# Mutating an antibody Fv against an EthD domain protein

The target was an EthD domain-containing protein from Sandarakinorhabdus, or possibly one domain of it. Its site was a largely helical surface with adjoining loops.

Target sequence: MAMAKLVVTYPADPGATFDRDYYVKVHLPLCQQHFGPAGMTGGEALFPLADDSPFLCLGILSFTDPAAIGAAMAVPGVGEVFADIANFTSVQPTATAMA

Starting Fv, heavy and light variable domains: VH: EVQLVQSGAEVKKPGESLKISCKGSGYDFTHQIIGWVRQMPGKGLEWMGIIIFSVGRSRYSPSFQGQVTISADKSISTAYLQWSSLKASDTAMYYCARLEFLGMTFVFDIWGQGTMVTVSS VL: DIQMTQSPSTLSASVGDRVTITCRASQSIGSNLAWYQQRPGKAPKLLIYKASNLHSGVPSRFSGSGSGTEFTLTISSLQPDDFATYYCQHSKQYQPSFTFGQGTKVEIK

Predicted structure:
């Protein structure tokens, strides 16, 4: 029962945009829809309190175990999750598996 | 068998509107991102935009932003490309194609047969 | 924006010839390149993704190589069905954003 998280980092590049409402109301539910069968148990967004943050957002996707993260990347709908990123941000995120 | 079937050829006049369709069959929507590609007579391929069926959102190539509307009706597995006012320069073959996520990139793995659109006075 | 330039524009060859088509990117694109075949009057068909991976059902006479800014598509022994136009295509990693090369027409000599 080694729970795991996929921490998705959205950098605050010059001129970058991030639609917080879309991310929370549309994108995270899309992640749950596609990754839930592979073991995603929840998602949350953290937004900076200060204007000078190096990040626009930290997305935290929780999984039942580390192997579930790999399984999520192989689900049939993974392409839709990645394609949706351009609908809420101008930046390319990075993702790190953490326990 | 997975197929994309497009609506038939169109002959139109400048200023008229047009909506062409692309219907998927033989699969269960595991790859529900449809792109549109233009090929002008004797020319190469140009990406126009995509539609993500599950969220109903379109993204456009900069050259086509504001020039066309891409939409979908996921209940009938159909994507659309439409013009509010056609120009003679819109004369071209229009392909729809399914996007597949391979090697951490998107490719066009299944293509429709094409819809020829002719716009002339 | 990234530009994709193919060479040659047109190539004449005979059945059995080894054919090499080049695609050059204006900036490094890693291995984020695909190749398509379009026979006259037909829709394009995916051949190669991620520079070197054969798509399902593509004959082994097709191969792709390269990374960075220089890429090649090779047909080891040209067959009658291979007379077609070939397009390279860049796609950003994780993003549905695309640029096609202008095409290379392979004609019968």

Numbering is sequential along each chain. Antibody residues are labelled heavy or light, and all others belong to the target. At the start, the first two heavy CDR loops gathered around Glu80, while the third loop of each chain lay against Phe82 and Ala83. All structures and mutational effects came from computational prediction, and none was measured.

## Heavy isoleucine 33 to histidine

Following this mutation, the target was predicted to be bound far worse than by the starting baseline. Heavy Ile33 had rested against Glu80, and the mutant could not be placed reliably. A polar ring may have fitted poorly where a branched hydrocarbon had been.

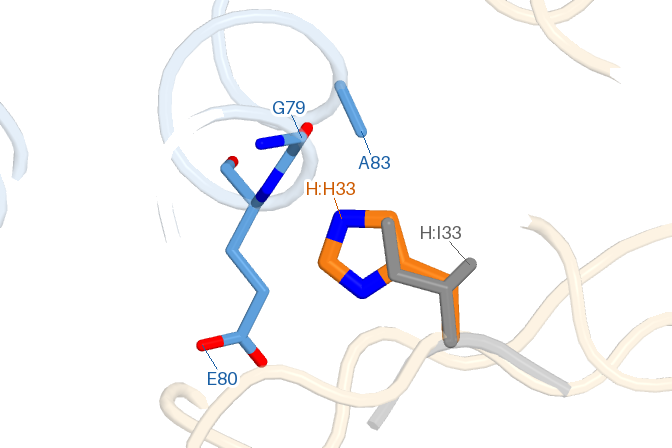
Heavy isoleucine 33 to histidine on the earlier pose, with the old side chain gray, the new orange, and target Gly79, Glu80 and Ala83 blue. Dashes in these pictures mark polar contacts in a single prediction; the text goes by what most predictions agree on, which may be fewer bonds.

## Light proline 96 to serine

With serine here, the complex was expected to form more readily, and this mutant became the baseline. The proline had packed against Ala83, whereas serine only grazed Ala83 and Ala86. Heavy Met104 gained contact with Phe82, and heavy Arg57 left Asn87. The benefit may therefore have come from the loops resettling.

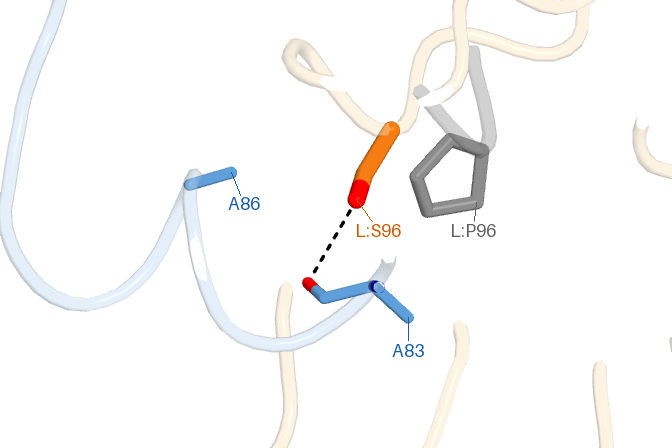
Light proline 96 to serine, beside target Ala83 and Ala86.

## Heavy histidine 31 to tyrosine, valine 55 to proline and phenylalanine 106 to tyrosine; light tyrosine 94 to glycine

Predicted affinity declined steeply from the baseline, and no dependable pose emerged. All four original residues had touched the target, with light Tyr94 spanning Phe82, Ile85, Gln92 and Pro93. Removing that ring was a plausible cost, though the mutations could not be separated.

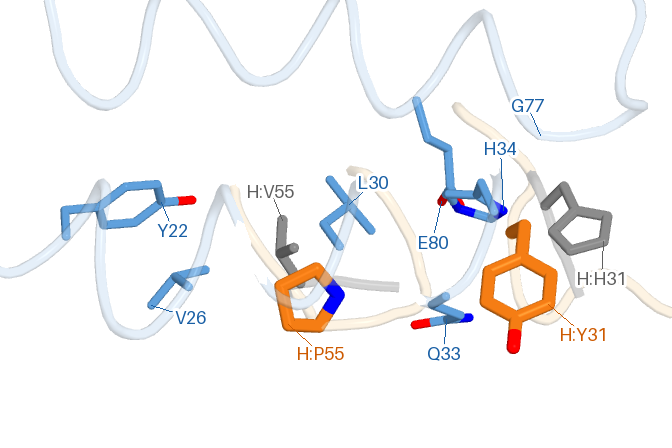
Heavy histidine 31 to tyrosine and valine 55 to proline on the earlier pose, near target Val26, Leu30, His34 and Gly77.

## Light glutamine 93 to isoleucine

The computed consequence was a gain in complex formation, and the isoleucine was carried forward. Glutamine had only brushed Phe82 and Ala83, but isoleucine packed against Phe82. A nonpolar neighbour probably suited that ring better, even though heavy Phe101 lost contact with Val78.

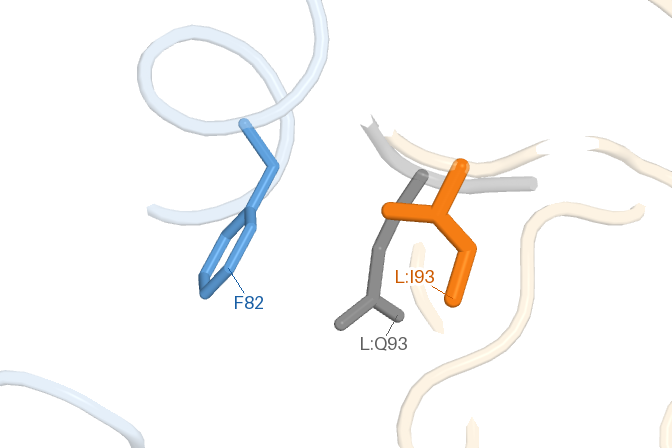
Light glutamine 93 to isoleucine, beside target Phe82.

## Light tyrosine 94 to serine

After this mutation, the Fv was predicted to hold the target far more loosely than the baseline did. Broad packing on Phe82, Ile85, Gln92 and Pro93 gave way to glancing contacts, and light Ser96 lost a hydrogen bond it had been making to the Ala83 backbone. Serine was apparently too small to cover the patch.

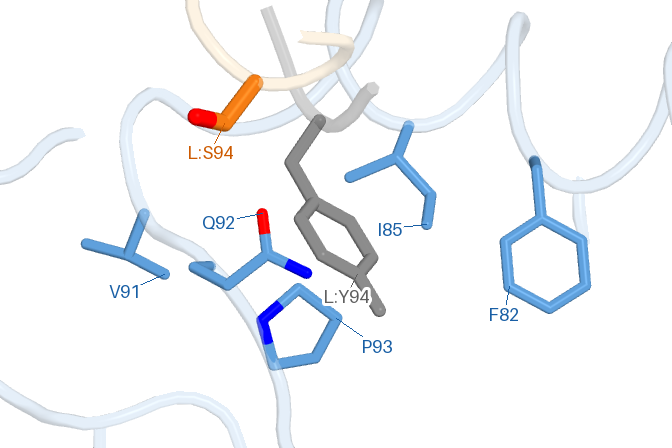
Light tyrosine 94 to serine, with target Phe82, Ile85, Gln92 and Pro93.

## Heavy isoleucine 52 to glutamine and serine 54 to arginine; light tyrosine 94 to aspartate and glutamine 95 to glutamate

Following these mutations, modelled binding was far worse than the baseline's, with no trustworthy pose. Heavy Ile52 had packed on Glu80, Ala83 and Asp84, and heavy Ser54 had hydrogen-bonded to Glu80. Disturbing both while bringing a charge toward Phe82 may have weakened two regions at once.

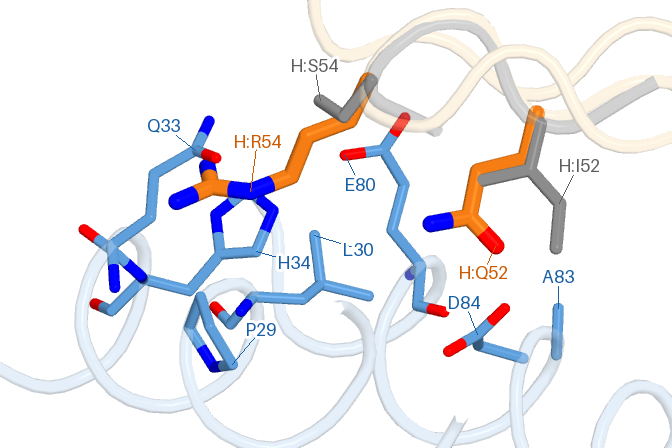
Heavy serine 54 to arginine and isoleucine 52 to glutamine on the earlier pose, near target Gln33, Glu80, Ala83 and Asp84.

## Heavy threonine 105 to serine

With this mutation, the complex was expected to form about as readily, so the baseline stood. Neither residue touched the target consistently, which probably made the methyl group dispensable.

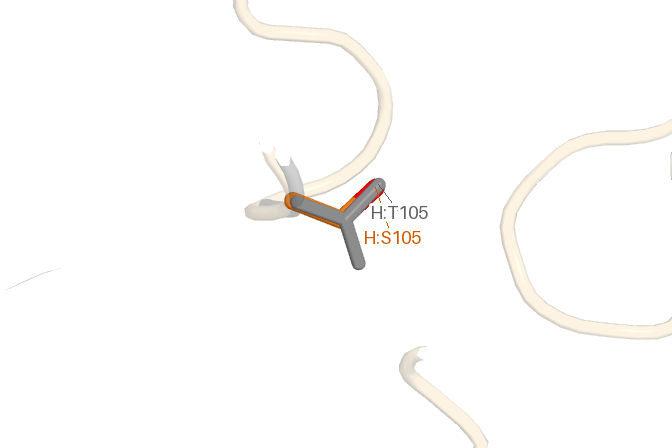
Heavy threonine 105 to serine, with no target residue near enough to draw.

## Light lysine 92 to aspartate

Predicted affinity showed no real departure from the baseline, which was retained. Neither side chain made a lasting target contact. Packing shifted elsewhere, with light Ile93 and Tyr94 leaving Phe82 while heavy Arg57 reached Asn87 and heavy Phe101 reached Val78. Such gains and losses may have cancelled.

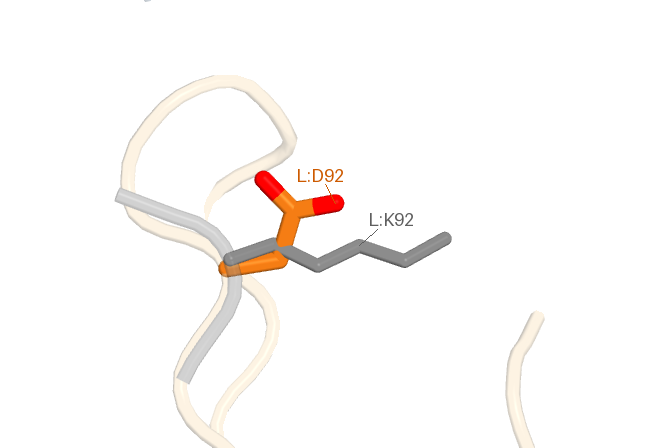
Light lysine 92 to aspartate, with no target residue near enough to draw.

## Heavy serine 54 to proline

The computed consequence was a large loss in complex formation. Serine had hydrogen-bonded to Glu80 through both side chain and backbone, whereas proline merely leaned on it. The backbone bond from heavy Phe53 disappeared too. Proline has neither a hydroxyl nor an amide hydrogen, which probably left the carboxylate short of donors.

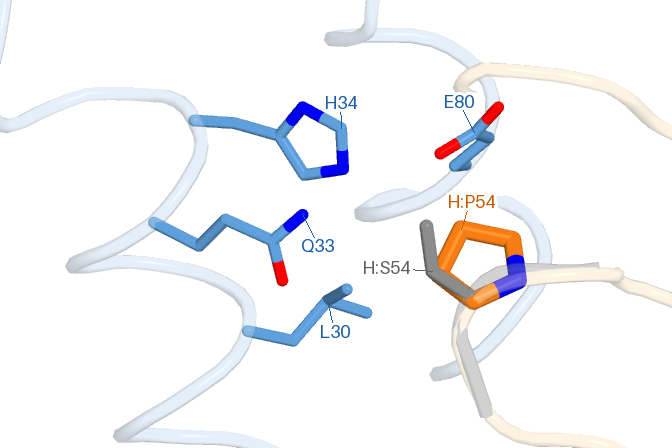
Heavy serine 54 to proline, among target Leu30, Gln33, His34 and Glu80.

## Heavy phenylalanine 53 to valine

After this mutation, the modelled Fv held the target more loosely than the baseline did. The backbone bonds from heavy positions 53 and 54 to Glu80 vanished, and heavy Val55 left Val26. The phenylalanine may have served to shape the loop so that its backbone faced Glu80.

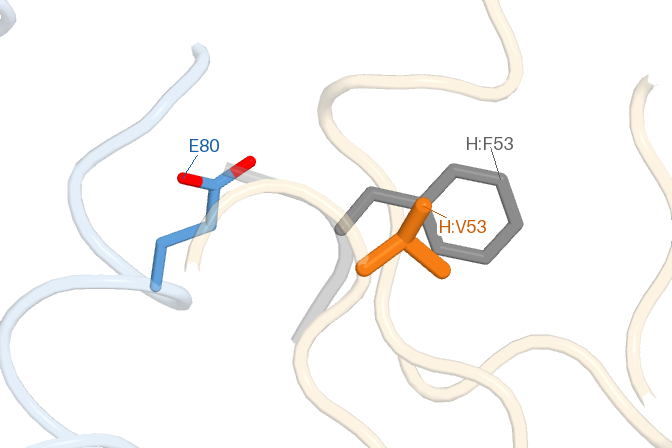
Heavy phenylalanine 53 to valine, beside target Glu80.

## Heavy arginine 59 to lysine

Following this mutation, the target was predicted to be bound far worse than by the baseline. Arginine had packed on Ala86 and hydrogen-bonded to its backbone, while the mutant had no convincing placement. Charge alone seemed insufficient, perhaps because lysine lacks the reach and flat, multi-donor tip of arginine.

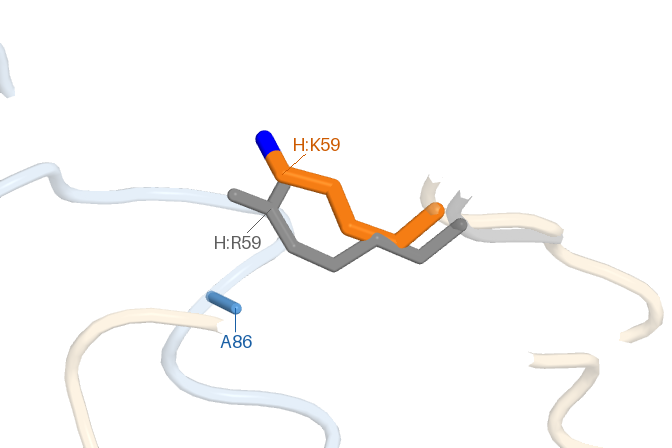
Heavy arginine 59 to lysine, beside target Ala86.

## Heavy aspartate 28 to asparagine and valine 55 to asparagine; light isoleucine 93 to asparagine and tyrosine 94 to glutamate

With these mutations, the complex was expected to form far less readily, and its geometry was uncertain. Heavy Asp28 had made no stable contact, but heavy Val55 had covered Val26 and Leu30, and both light residues had met Phe82. Polar replacements probably suited those greasy surfaces poorly.

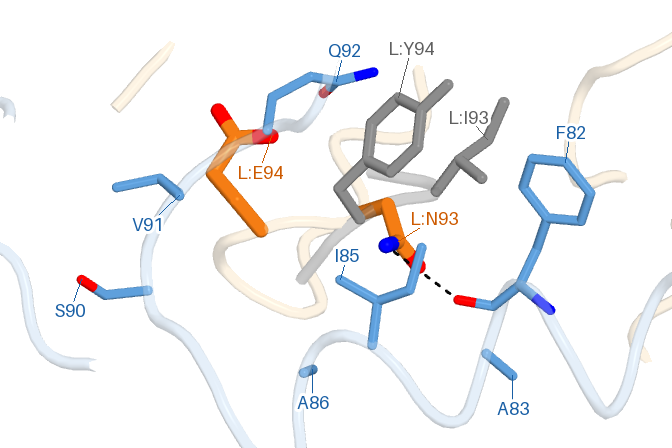
Light tyrosine 94 to glutamate and isoleucine 93 to asparagine, near target Phe82, Ile85 and Gln92.

## Heavy isoleucine 33 to arginine, arginine 57 to leucine and serine 58 to glutamate; light tyrosine 94 to threonine

Predicted affinity fell far below the baseline, without a reliable pose. Heavy Ile33 had lain on Gly79 and Glu80, heavy Arg57 on Tyr22, and light Tyr94 on the Phe82 patch, while heavy Ser58 had no steady partner. Crowding and lost packing were both possible, but no single mutation could be blamed.

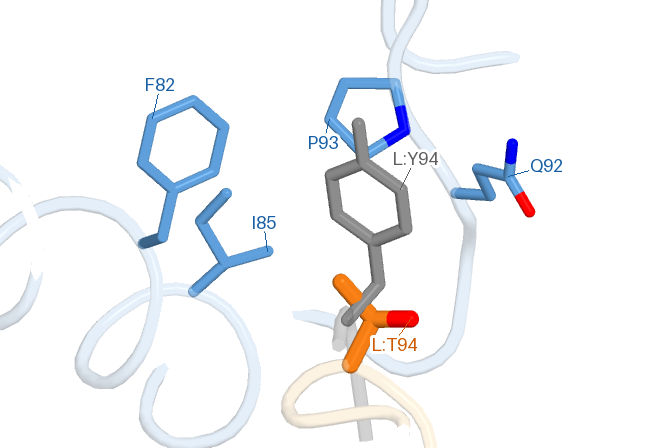
Light tyrosine 94 to threonine on the earlier pose, with target Phe82, Ile85, Gln92 and Pro93.

## Heavy serine 54 to tyrosine

The result was a large predicted loss in complex formation. Tyrosine added packing on Leu30 and Gln33 and kept its backbone bond to Glu80, but the side-chain bond and that from heavy Phe53 were gone. As with proline, packing apparently could not replace hydrogen bonds to Glu80.

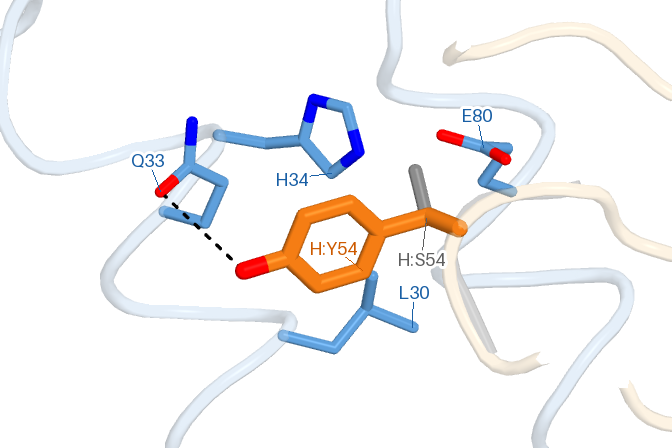
Heavy serine 54 to tyrosine, among target Leu30, Gln33, His34 and Glu80.

## Heavy isoleucine 33 to leucine, arginine 59 to serine and phenylalanine 101 to isoleucine; light tyrosine 94 to proline

After these mutations, the Fv was predicted to hold on far more loosely than the baseline did. The leucine, isoleucine and proline kept or extended their predecessors' contacts, but heavy Ser59 only skimmed Ala86 and Asn87, without the backbone bond. That loss may have contributed, although the contacts did not settle the cause.

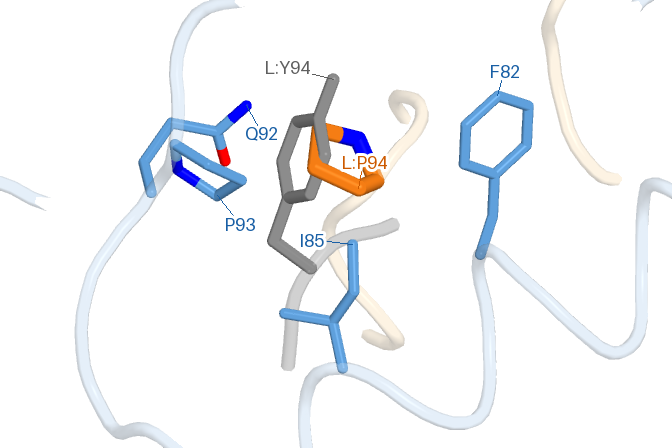
Light tyrosine 94 to proline, with target Phe82, Ile85, Gln92 and Pro93.

## Heavy glutamine 32 to histidine, phenylalanine 101 to leucine and glycine 103 to leucine; light serine 96 to proline

Following these mutations, the target was predicted to be bound better than by the baseline, and all four were kept. Where glutamine had scarcely reached Glu80, heavy His32 packed on Gly77 and hydrogen-bonded to its backbone, to which heavy Glu100 also bonded. Heavy Leu101 added Val78 to its position's contacts with Gly79 and Phe82, while heavy Leu103 found no steady partner. The restored light Pro96 traded a hydrogen bond for packing on Ala83.

Heavy Arg57 gained Asn87 and light Gln95 gained Ala86, but heavy Arg59 left Ala86 and heavy Phe106 left Phe82. Closer engagement of Gly77 and Val78 may have outweighed those losses, though the credit belonged to the whole set.

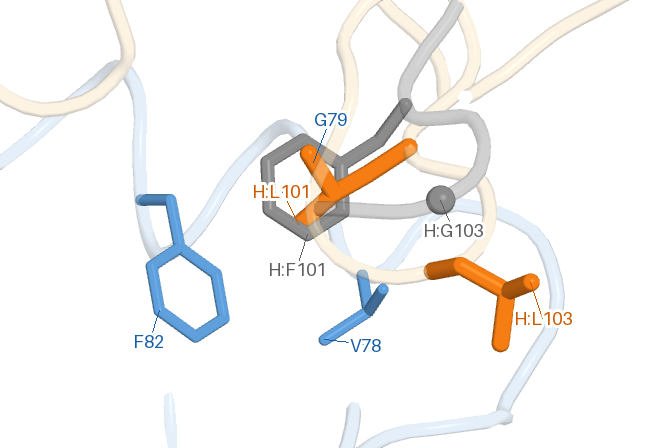
Heavy phenylalanine 101 to leucine and glycine 103 to leucine, with target Val78, Gly79 and Phe82.

## Light isoleucine 93 to valine

With valine here, the complex was expected to form about as readily, and the baseline kept isoleucine. Valine still packed against Phe82, and heavy Phe106 picked up Ala83. Either branched hydrocarbon seemed adequate.

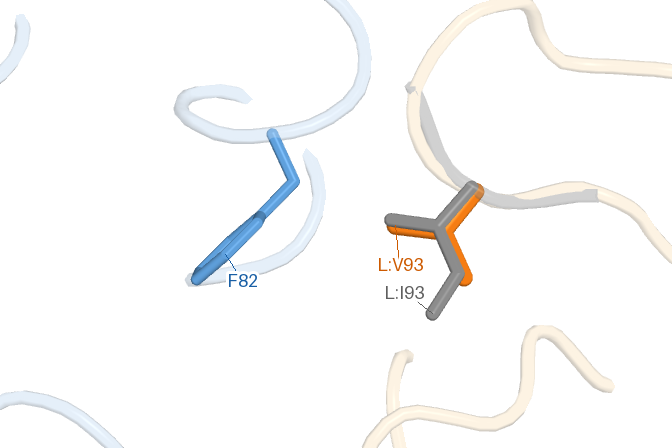
Light isoleucine 93 to valine, beside target Phe82.

## Heavy valine 55 to histidine

Predicted affinity declined from the baseline. Histidine retained contact with Val26 and Leu30 and added hydrogen bonds to Tyr22 and Asp84. However, heavy His32 lost Gly77 and heavy Arg57 lost Asn87, suggesting that the larger ring was accommodated at a cost elsewhere.

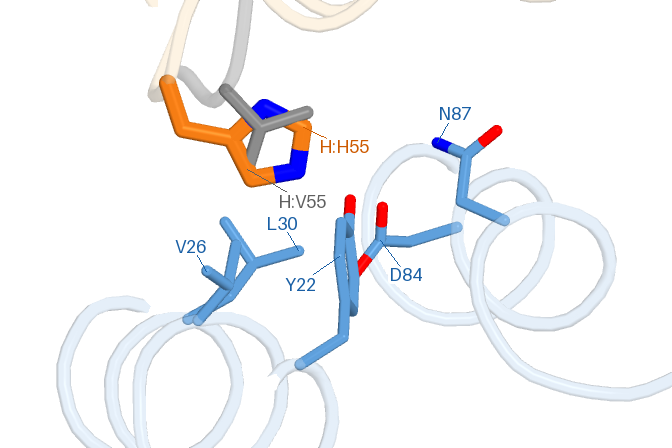
Heavy valine 55 to histidine, among target Tyr22, Val26, Leu30, Asp84 and Asn87.

## The resulting Fv and what the predictions favored

The best design, predicted to bind far better than the start, carried heavy glutamine 32 to histidine, phenylalanine 101 to leucine and glycine 103 to leucine, plus light glutamine 93 to isoleucine.

Final sequence: VH: EVQLVQSGAEVKKPGESLKISCKGSGYDFTHHIIGWVRQMPGKGLEWMGIIIFSVGRSRYSPSFQGQVTISADKSISTAYLQWSSLKASDTAMYYCARLELLLMTFVFDIWGQGTMVTVSS VL: DIQMTQSPSTLSASVGDRVTITCRASQSIGSNLAWYQQRPGKAPKLLIYKASNLHSGVPSRFSGSGSGTEFTLTISSLQPDDFATYYCQHSKIYQPSFTFGQGTKVEIK

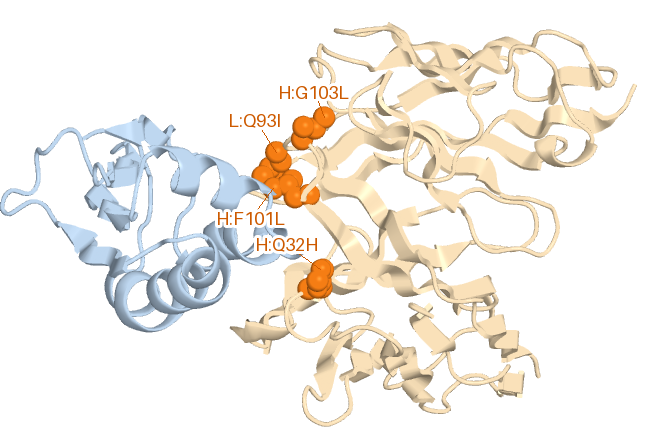
The final complex, with the target pale blue, the Fv pale orange and side chains that differ from the start as orange spheres.

The predictions favored hydrogen-bond donors around Glu80, supplied by the small heavy Ser54 and the backbone of heavy Phe53, with heavy Ile33 and Ile52 packed alongside. Around Phe82 they favored hydrophobic cover, with isoleucine or valine at light 93 and the broad ring of light Tyr94 extending to Ile85, Gln92 and Pro93. Compact heavy Val55 suited Val26 and Leu30. Heavy His32 and Leu101 engaged Gly77 through Gly79, although they were favored only as part of a group.

The predictions argued against histidine at heavy 33 or 55, valine at heavy 53, proline or bulk at heavy 54, and shrinking light Tyr94. They also preferred arginine to lysine at heavy 59, at least while it touched Ala86. New contacts were a poor trade when they cost hydrogen bonds to Glu80.